The target is a thioredoxin domain-containing protein from Portibacter, possibly a single domain of it.

Target sequence: MSIYYMKTILYLFLITLISFGCTSSKDTAQKRSPKPKVQKIDKMDFHHNEKTTLTQVVDHAIAGNKLVFVDIYTDWCTPCKLMDQDVFSDDEMTKYMKANFVNYKVDGEKHNGPNLGVMYGVAGFPTLLILDQKGRVLERHDGALYQSGLRDMAARALSKASL

Starting minibinder: DFMYRFVRAFLRFFGFSDREIDRMLRRASPRDRRVFDRFNNNPPQNEDDYFIVFIFAMQFMERYGQ

Folding the sequences together gives this model.
Amino acid sequence: MSIYYMKTILYLFLITLISFGCTSSKDTAQKRSPKPKVQKIDKMDFHHNEKTTLTQVVDHAIAGNKLVFVDIYTDWCTPCKLMDQDVFSDDEMTKYMKANFVNYKVDGEKHNGPNLGVMYGVAGFPTLLILDQKGRVLERHDGALYQSGLRDMAARALSKASL
Amino acid sequence: DFMYRFVRAFLRFFGFSDREIDRMLRRASPRDRRVFDRFNNNPPQNEDDYFIVFIFAMQFMERYGQ
Repeated sequence: MSIYYMKTILYLFLITLISFGCTSSKDTAQKRSPKPKVQKIDKMDFHHNEKTTLTQVVDHAIAGNKLVFVDIYTDWCTPCKLMDQDVFSDDEMTKYMKANFVNYKVDGEKHNGPNLGVMYGVAGFPTLLILDQKGRVLERHDGALYQSGLRDMAARALSKASL
Repeated sequence: DFMYRFVRAFLRFFGFSDREIDRMLRRASPRDRRVFDRFNNNPPQNEDDYFIVFIFAMQFMERYGQ
């Protein structure tokens, strides 16, 4: 079942549930904030949960006929930083990951991160997930992976999705 | 009590009886119950939150709905 069909079902379902009393419509008057450059090069083309929702990432994956790779991290997580430094900077690894996945970086303590963490049962960081186009977990790894481990995880997920 | 009402309404939409829904909710794992507790205490506030709870409800139905 395509995510576009699932989203249509979601919207029809929500219309029938009109009276939840949830009315918070917030103006997100986005001011240009000067963002310090954290990383010089983002070779994974990560979407970040600061600006990009899970909904949008899944939409991108459907449009590109890809799966979703999720790295759930925190700012204080040393193994997370080592992956950024050593794995997500590698040309061969990043070329492979971009070809097959929409890559999603989730700060587990900010934005949608706490909700995603609870929903996917995150107990520690990093938590690496590969999702199908319905948001289901195809592969999960608790802790850091390096190039060979990540390549194996990705290959198993792609085999499960028959892509 | 948002999450219990949401999931019950979701399962009714897919044709489950209230008796079936009660059985499914009683079988919920400790991990499932943590999700219920989270969203009962922090109801969805935007479209992405609703998408997240919708993903959970689909997976809950698949696990317990046969």

All structures here were computed, and every binding outcome rests on an assessment of those predicted interfaces rather than on measurement.

The first variant carried F39M, in the binder's third helix, and predicted affinity decreased sharply. Phe39 had rested against target Asn115, whereas with methionine no reliable binding arrangement emerged. A flat, rigid ring may have supported this contact in a way that a flexible chain could not. The starting design was kept.

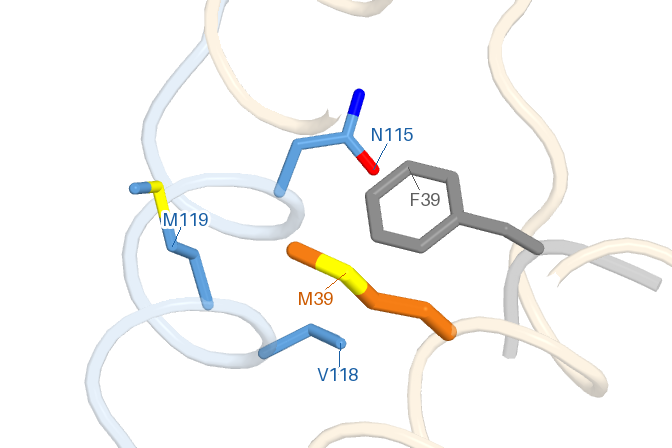
The F39M swap near target Asn115, Val118 and Met119, with the old side chain in gray, the new one in orange and the target's residues in blue. In every panel, a dashed line is a polar contact in that particular model; a bond that most other predictions lack is treated as absent in the text.

With E62M, in the fourth helix, predicted affinity decreased. Binder Glu62 had formed a salt bridge with target Arg136, which the uncharged methionine only grazed. The hydrogen bond from binder Gln59 to the backbone of target Gly135 also disappeared. Losing the charge pair was the likely cost, and the swap was dropped.

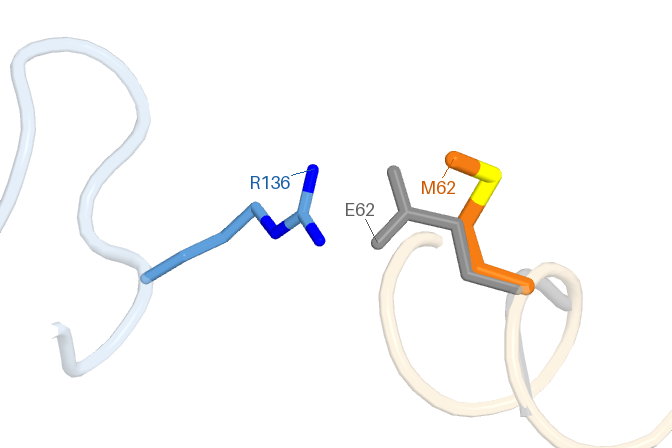
The E62M swap beside target Arg136.

D48Y, also in the fourth helix, caused a large decrease in predicted affinity. Binder Asp48 had lain against target Thr53 and made hydrogen bonds to the backbone of Leu54 and Thr55, as well as to the side chains of Thr55 and Asn112. The tyrosine variant could not be placed with confidence, probably because a bulky phenol could not reproduce a carboxylate's compact network.

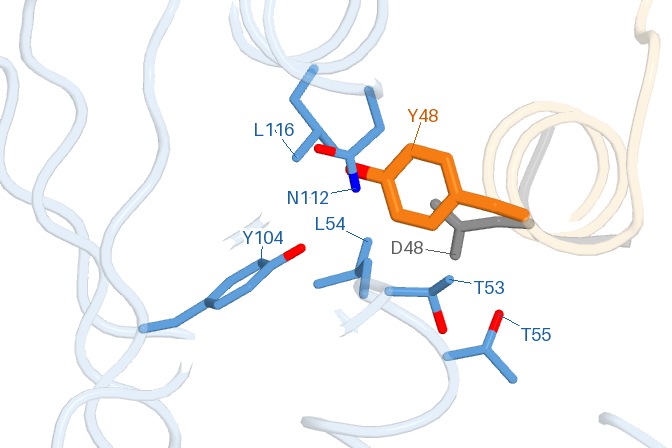
D48Y laid onto the earlier design's pose, near target Thr53, Leu54, Thr55 and Asn112.

Predicted affinity increased with D48E at the same position. Binder Glu48 preserved the aspartate's hydrogen bonds and added packing against target Leu54, while binder Phe56 came into contact with target Met119. Leu54 and Thr55 open a target helix, where exposed backbone NH groups suit an acidic partner. The extra methylene apparently allowed closer packing without sacrificing that match. This variant became the best design so far.

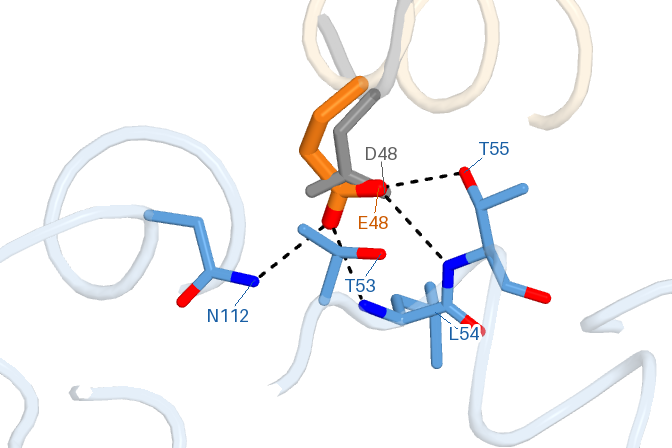
The D48E swap with target Thr53, Leu54, Thr55 and Asn112.

E48P then produced a steep decrease in predicted affinity. The glutamate's bonds to target Leu54, Thr55 and Asn112 depended on a carboxylate that proline lacks, and no dependable complex was obtained. Together with the tyrosine result, this suggested that the site needed an acidic hydrogen-bond acceptor. Glu48 stayed.

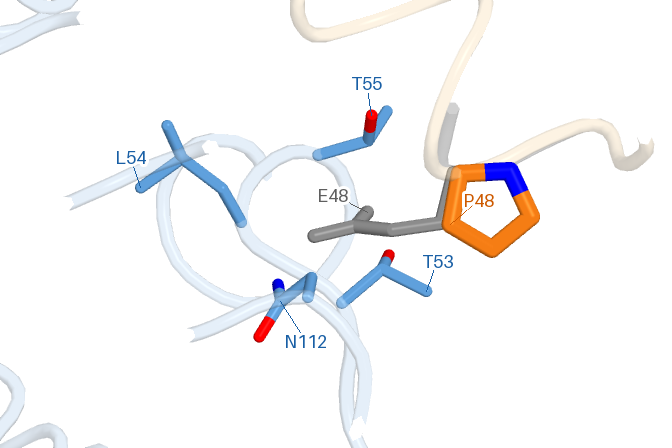
The E48P swap with target Thr53, Leu54, Thr55 and Asn112.

N40D, in the third helix, left predicted affinity essentially unchanged. Neither asparagine nor aspartate touched the target consistently, so the new charge had no evident partner. Binder Phe51 lost its contact with target Val58 at no apparent cost. The swap was not retained.

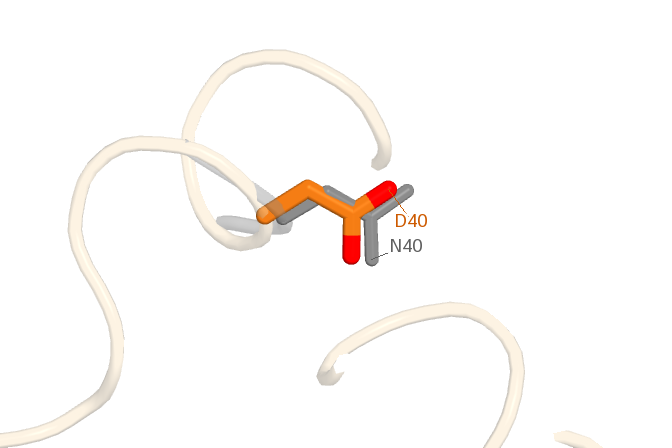
The N40D swap, with no target residue close enough to be drawn.

For F51I, in the fourth helix, predicted affinity decreased greatly. Binder Phe51 had been packed among target Met6, Leu10, Leu54, Thr55 and Val58, and the isoleucine variant had no convincing position on the target. Hydrophobicity alone was evidently insufficient: the smaller, branched side chain probably could not span the surface covered by the ring.

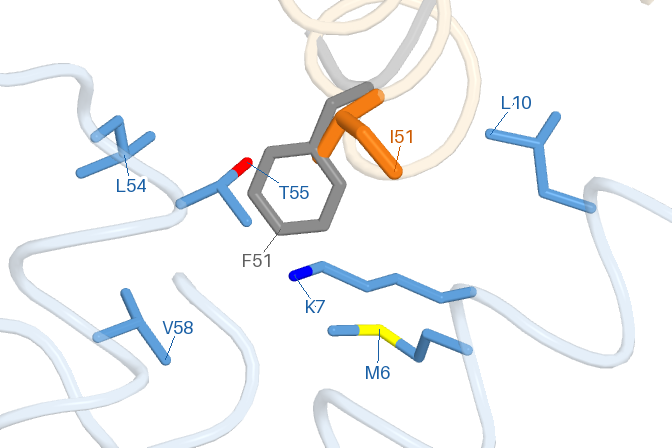
The F51I swap among target Met6, Leu10, Leu54, Thr55 and Val58.

A large decrease in predicted affinity also accompanied I52R, one position along. Binder Ile52 had nestled against target Leu116 and Met119, but with arginine the model settled on no trustworthy arrangement. These nonpolar neighbors would offer little compensation for stripping water from a charged group. Ile52 remained.

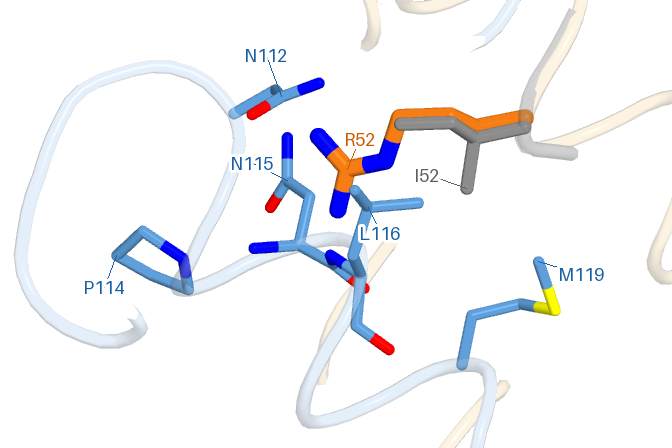
I52R laid onto the earlier design's pose, near target Asn115, Leu116 and Met119.

I55L, a turn further along that helix, made little difference to predicted affinity. Binder Ile55 had contacted target Met119 and Gly135, whereas leucine leaned toward target Met6, and binder Phe51 lost touch with target Val58. One nonpolar contact seemed to substitute for another in this design, and isoleucine was kept.

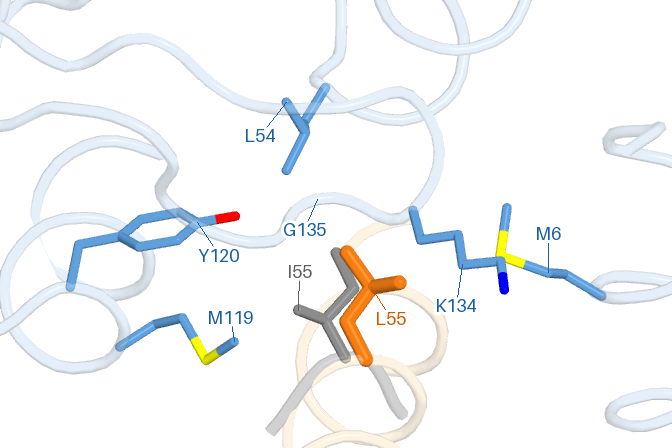
The I55L swap among target Met6, Met119 and Gly135.

The swap R38Y, in the third helix, increased predicted affinity. Binder Arg38 had hydrogen-bonded to target Asn115 and leaned on Val118. Tyrosine did both and also packed against Asn115, although binder Arg31 slipped away from target Gly121. A ring with a polar hydroxyl plausibly suited this mixed surface of amide and hydrocarbon better than a long, mobile cation. Tyr38 joined Glu48 in the best design so far.

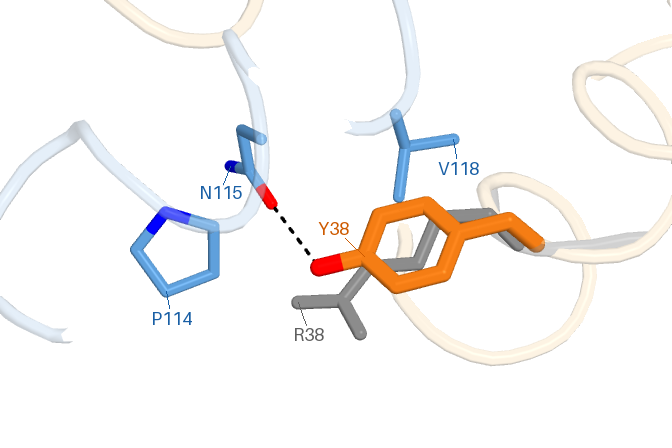
The R38Y swap with target Pro114, Asn115 and Val118.

Q59M, in the fourth helix, brought an increase in predicted affinity. Binder Gln59 had hydrogen-bonded to the backbone of target Gly135 and lain against Arg136. Methionine gave up the bond, stayed against Arg136 and reached target Tyr120. Elsewhere, binder Val35 and Phe39 gained contact with target Met119 and binder Arg31 returned to target Gly121, while binder Phe51 left target Leu10. The broader nonpolar packing appeared to outweigh the lost hydrogen bond, and Met59 was carried forward.

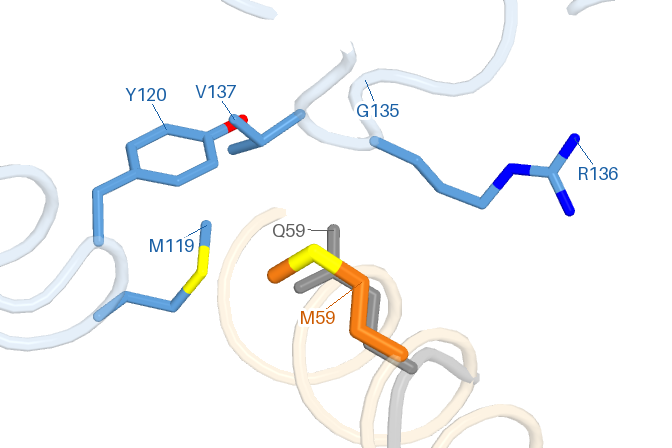
The Q59M swap with target Tyr120, Gly135 and Arg136.

When D49R was introduced in the fourth helix, predicted affinity decreased drastically. Binder Asp49 had made a hydrogen bond to target Asn115, and the arginine variant yielded no credible bound structure. The swap both reversed the charge and lengthened the side chain, so either change could have been responsible. Asp49 was retained.

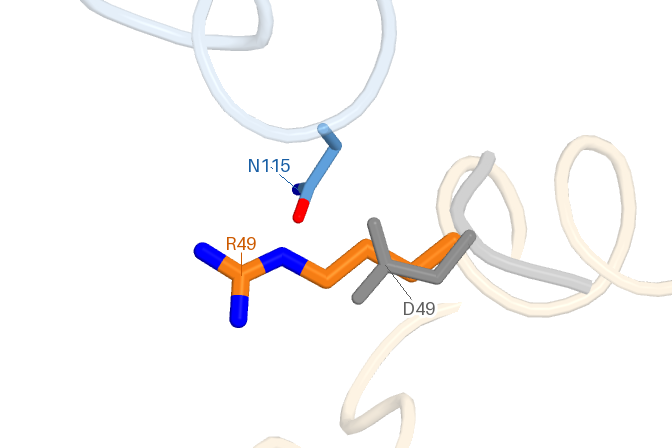
The D49R swap beside target Asn115.

Predicted affinity held about level with R31L, in the third helix. Binder Arg31 had touched target Gly121 but also sat near the like charge of target Arg140. Leucine made no lasting contact with the target. Relief from repulsion may have offset the lost packing, or neither may have mattered much. Arg31 stayed.

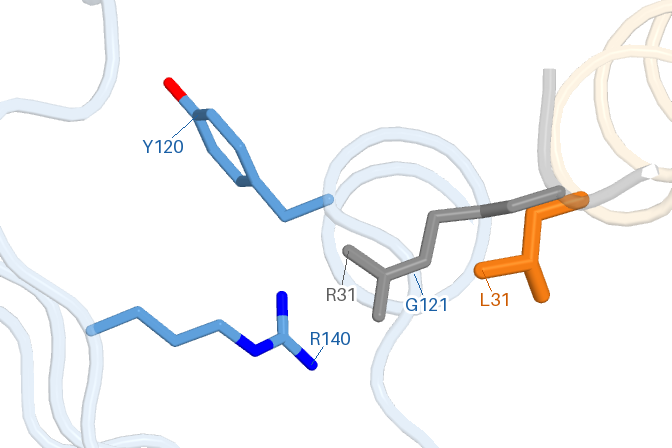
The R31L swap near target Tyr120, Gly121 and Arg140.

The neighboring swap P30R had no appreciable effect on predicted affinity. Neither proline nor arginine engaged the target steadily at this binder position. Binder Arg31 lost its contact with target Gly121, which again seemed dispensable. The best design so far was unchanged.

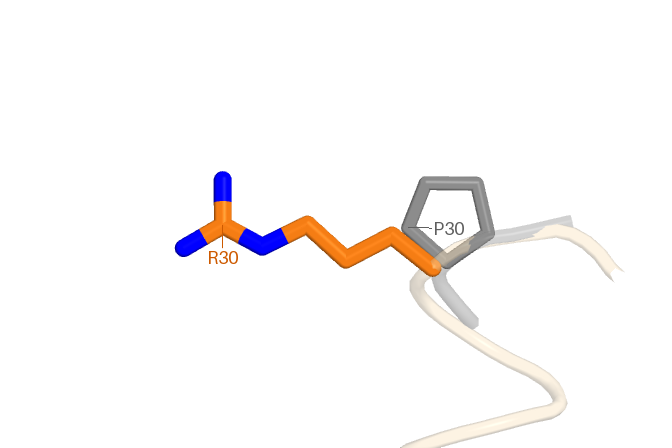
The P30R swap, with no target residue close enough to be drawn.

I55K, in the fourth helix, led to a severe decrease in predicted affinity. Binder Ile55 had fitted against target Met119 and Gly135, while the lysine variant could not be positioned reliably. Since leucine had been tolerated earlier, the likely difficulty was bringing a charged amine into a largely nonpolar site. The swap was discarded.

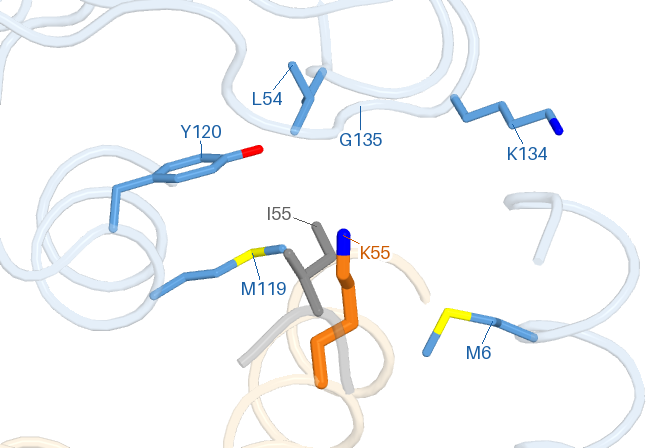
The I55K swap among target Met119, Lys134 and Gly135.

With E62D, further along that helix, predicted affinity stayed much the same. The shorter aspartate kept the salt bridge to target Arg136 but not the glutamate's packing against it, and binder Arg31 lost contact with target Gly121. Set beside the methionine variant, this implied that negative charge mattered more here than length. Glu62 was kept.

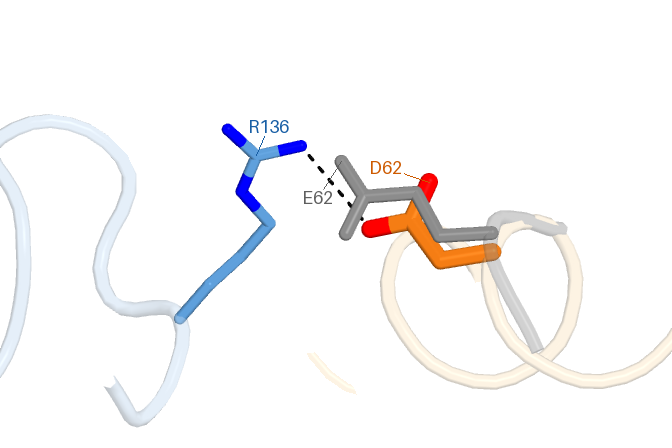
The E62D swap beside target Arg136.

I55L was tried again, now in a binder containing Tyr38 and Met59, and predicted affinity decreased. Leucine kept the isoleucine's contact with target Met119 but not that with Gly135. Binder Val35 and Phe39 also parted from target Met119, and binder Met58 from target Lys134. The Met119 contacts lost here had arrived with Q59M, so a previously harmless change of shape may have disturbed packing that the earlier design lacked. Ile55 remained.

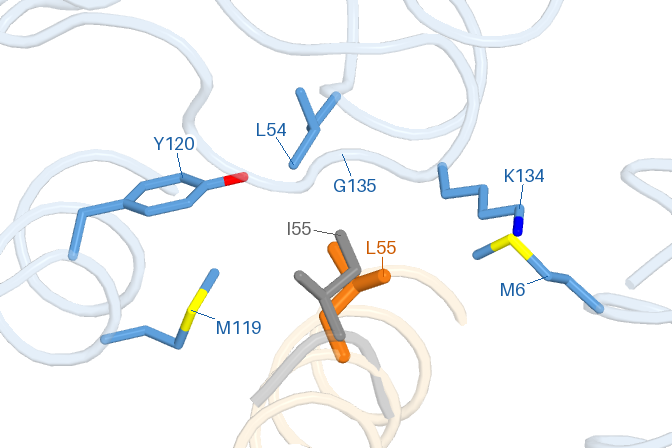
The I55L swap among target Met119, Lys134 and Gly135.

The best design overall combined D48E, R38Y and Q59M. Its predicted affinity showed a large increase over the starting design, and its interface was modelled with confidence.

Final minibinder: DFMYRFVRAFLRFFGFSDREIDRMLRRASPRDRRVFDYFNNNPPQNEEDYFIVFIFAMMFMERYGQ

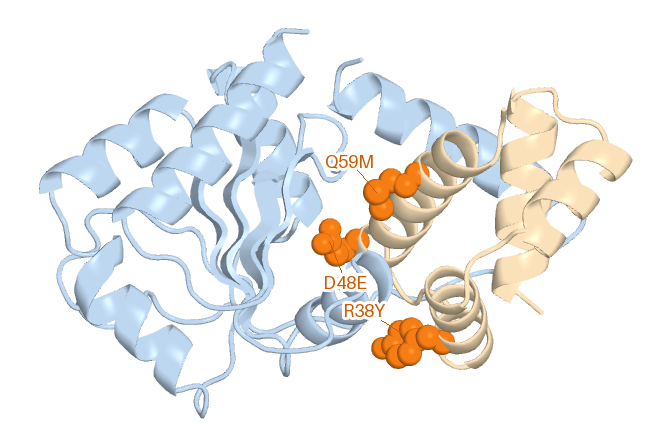
The whole final complex, with the target in pale blue, the binder in pale orange and the side chains that differ from the start as orange spheres.

Taken together, the predictions favored a nonpolar core flanked by specific polar contacts. The binder's fourth helix carried much of it, with an aromatic ring at position 51 against target Met6, Leu54 and Thr55, and isoleucines at 52 and 55 against target Met119 and its neighbors. Methionine was preferred to glutamine at 59, beside target Tyr120 and Arg136. In the third helix, phenylalanine at 39 and tyrosine at 38 suited the surface around target Asn115, Val118 and Met119. Binder Phe6, Ala9, Phe10 and Phe13 also covered target Phe13, although no swap tested their contribution.

Among the polar positions, the predictions favored a carboxylate at binder position 48, preferably glutamate, facing target Leu54, Thr55 and Asn112. They also favored keeping aspartate at 49 for target Asn115, and either acidic residue at 62 for target Arg136. They weighed against removing those acids, replacing the rings at 39 or 51 with nonaromatic chains, placing positive charge at 49, 52 or 55, and using leucine at 55 once the surrounding packing had grown. The swaps tried at binder positions 30, 31 and 40 made little predicted difference.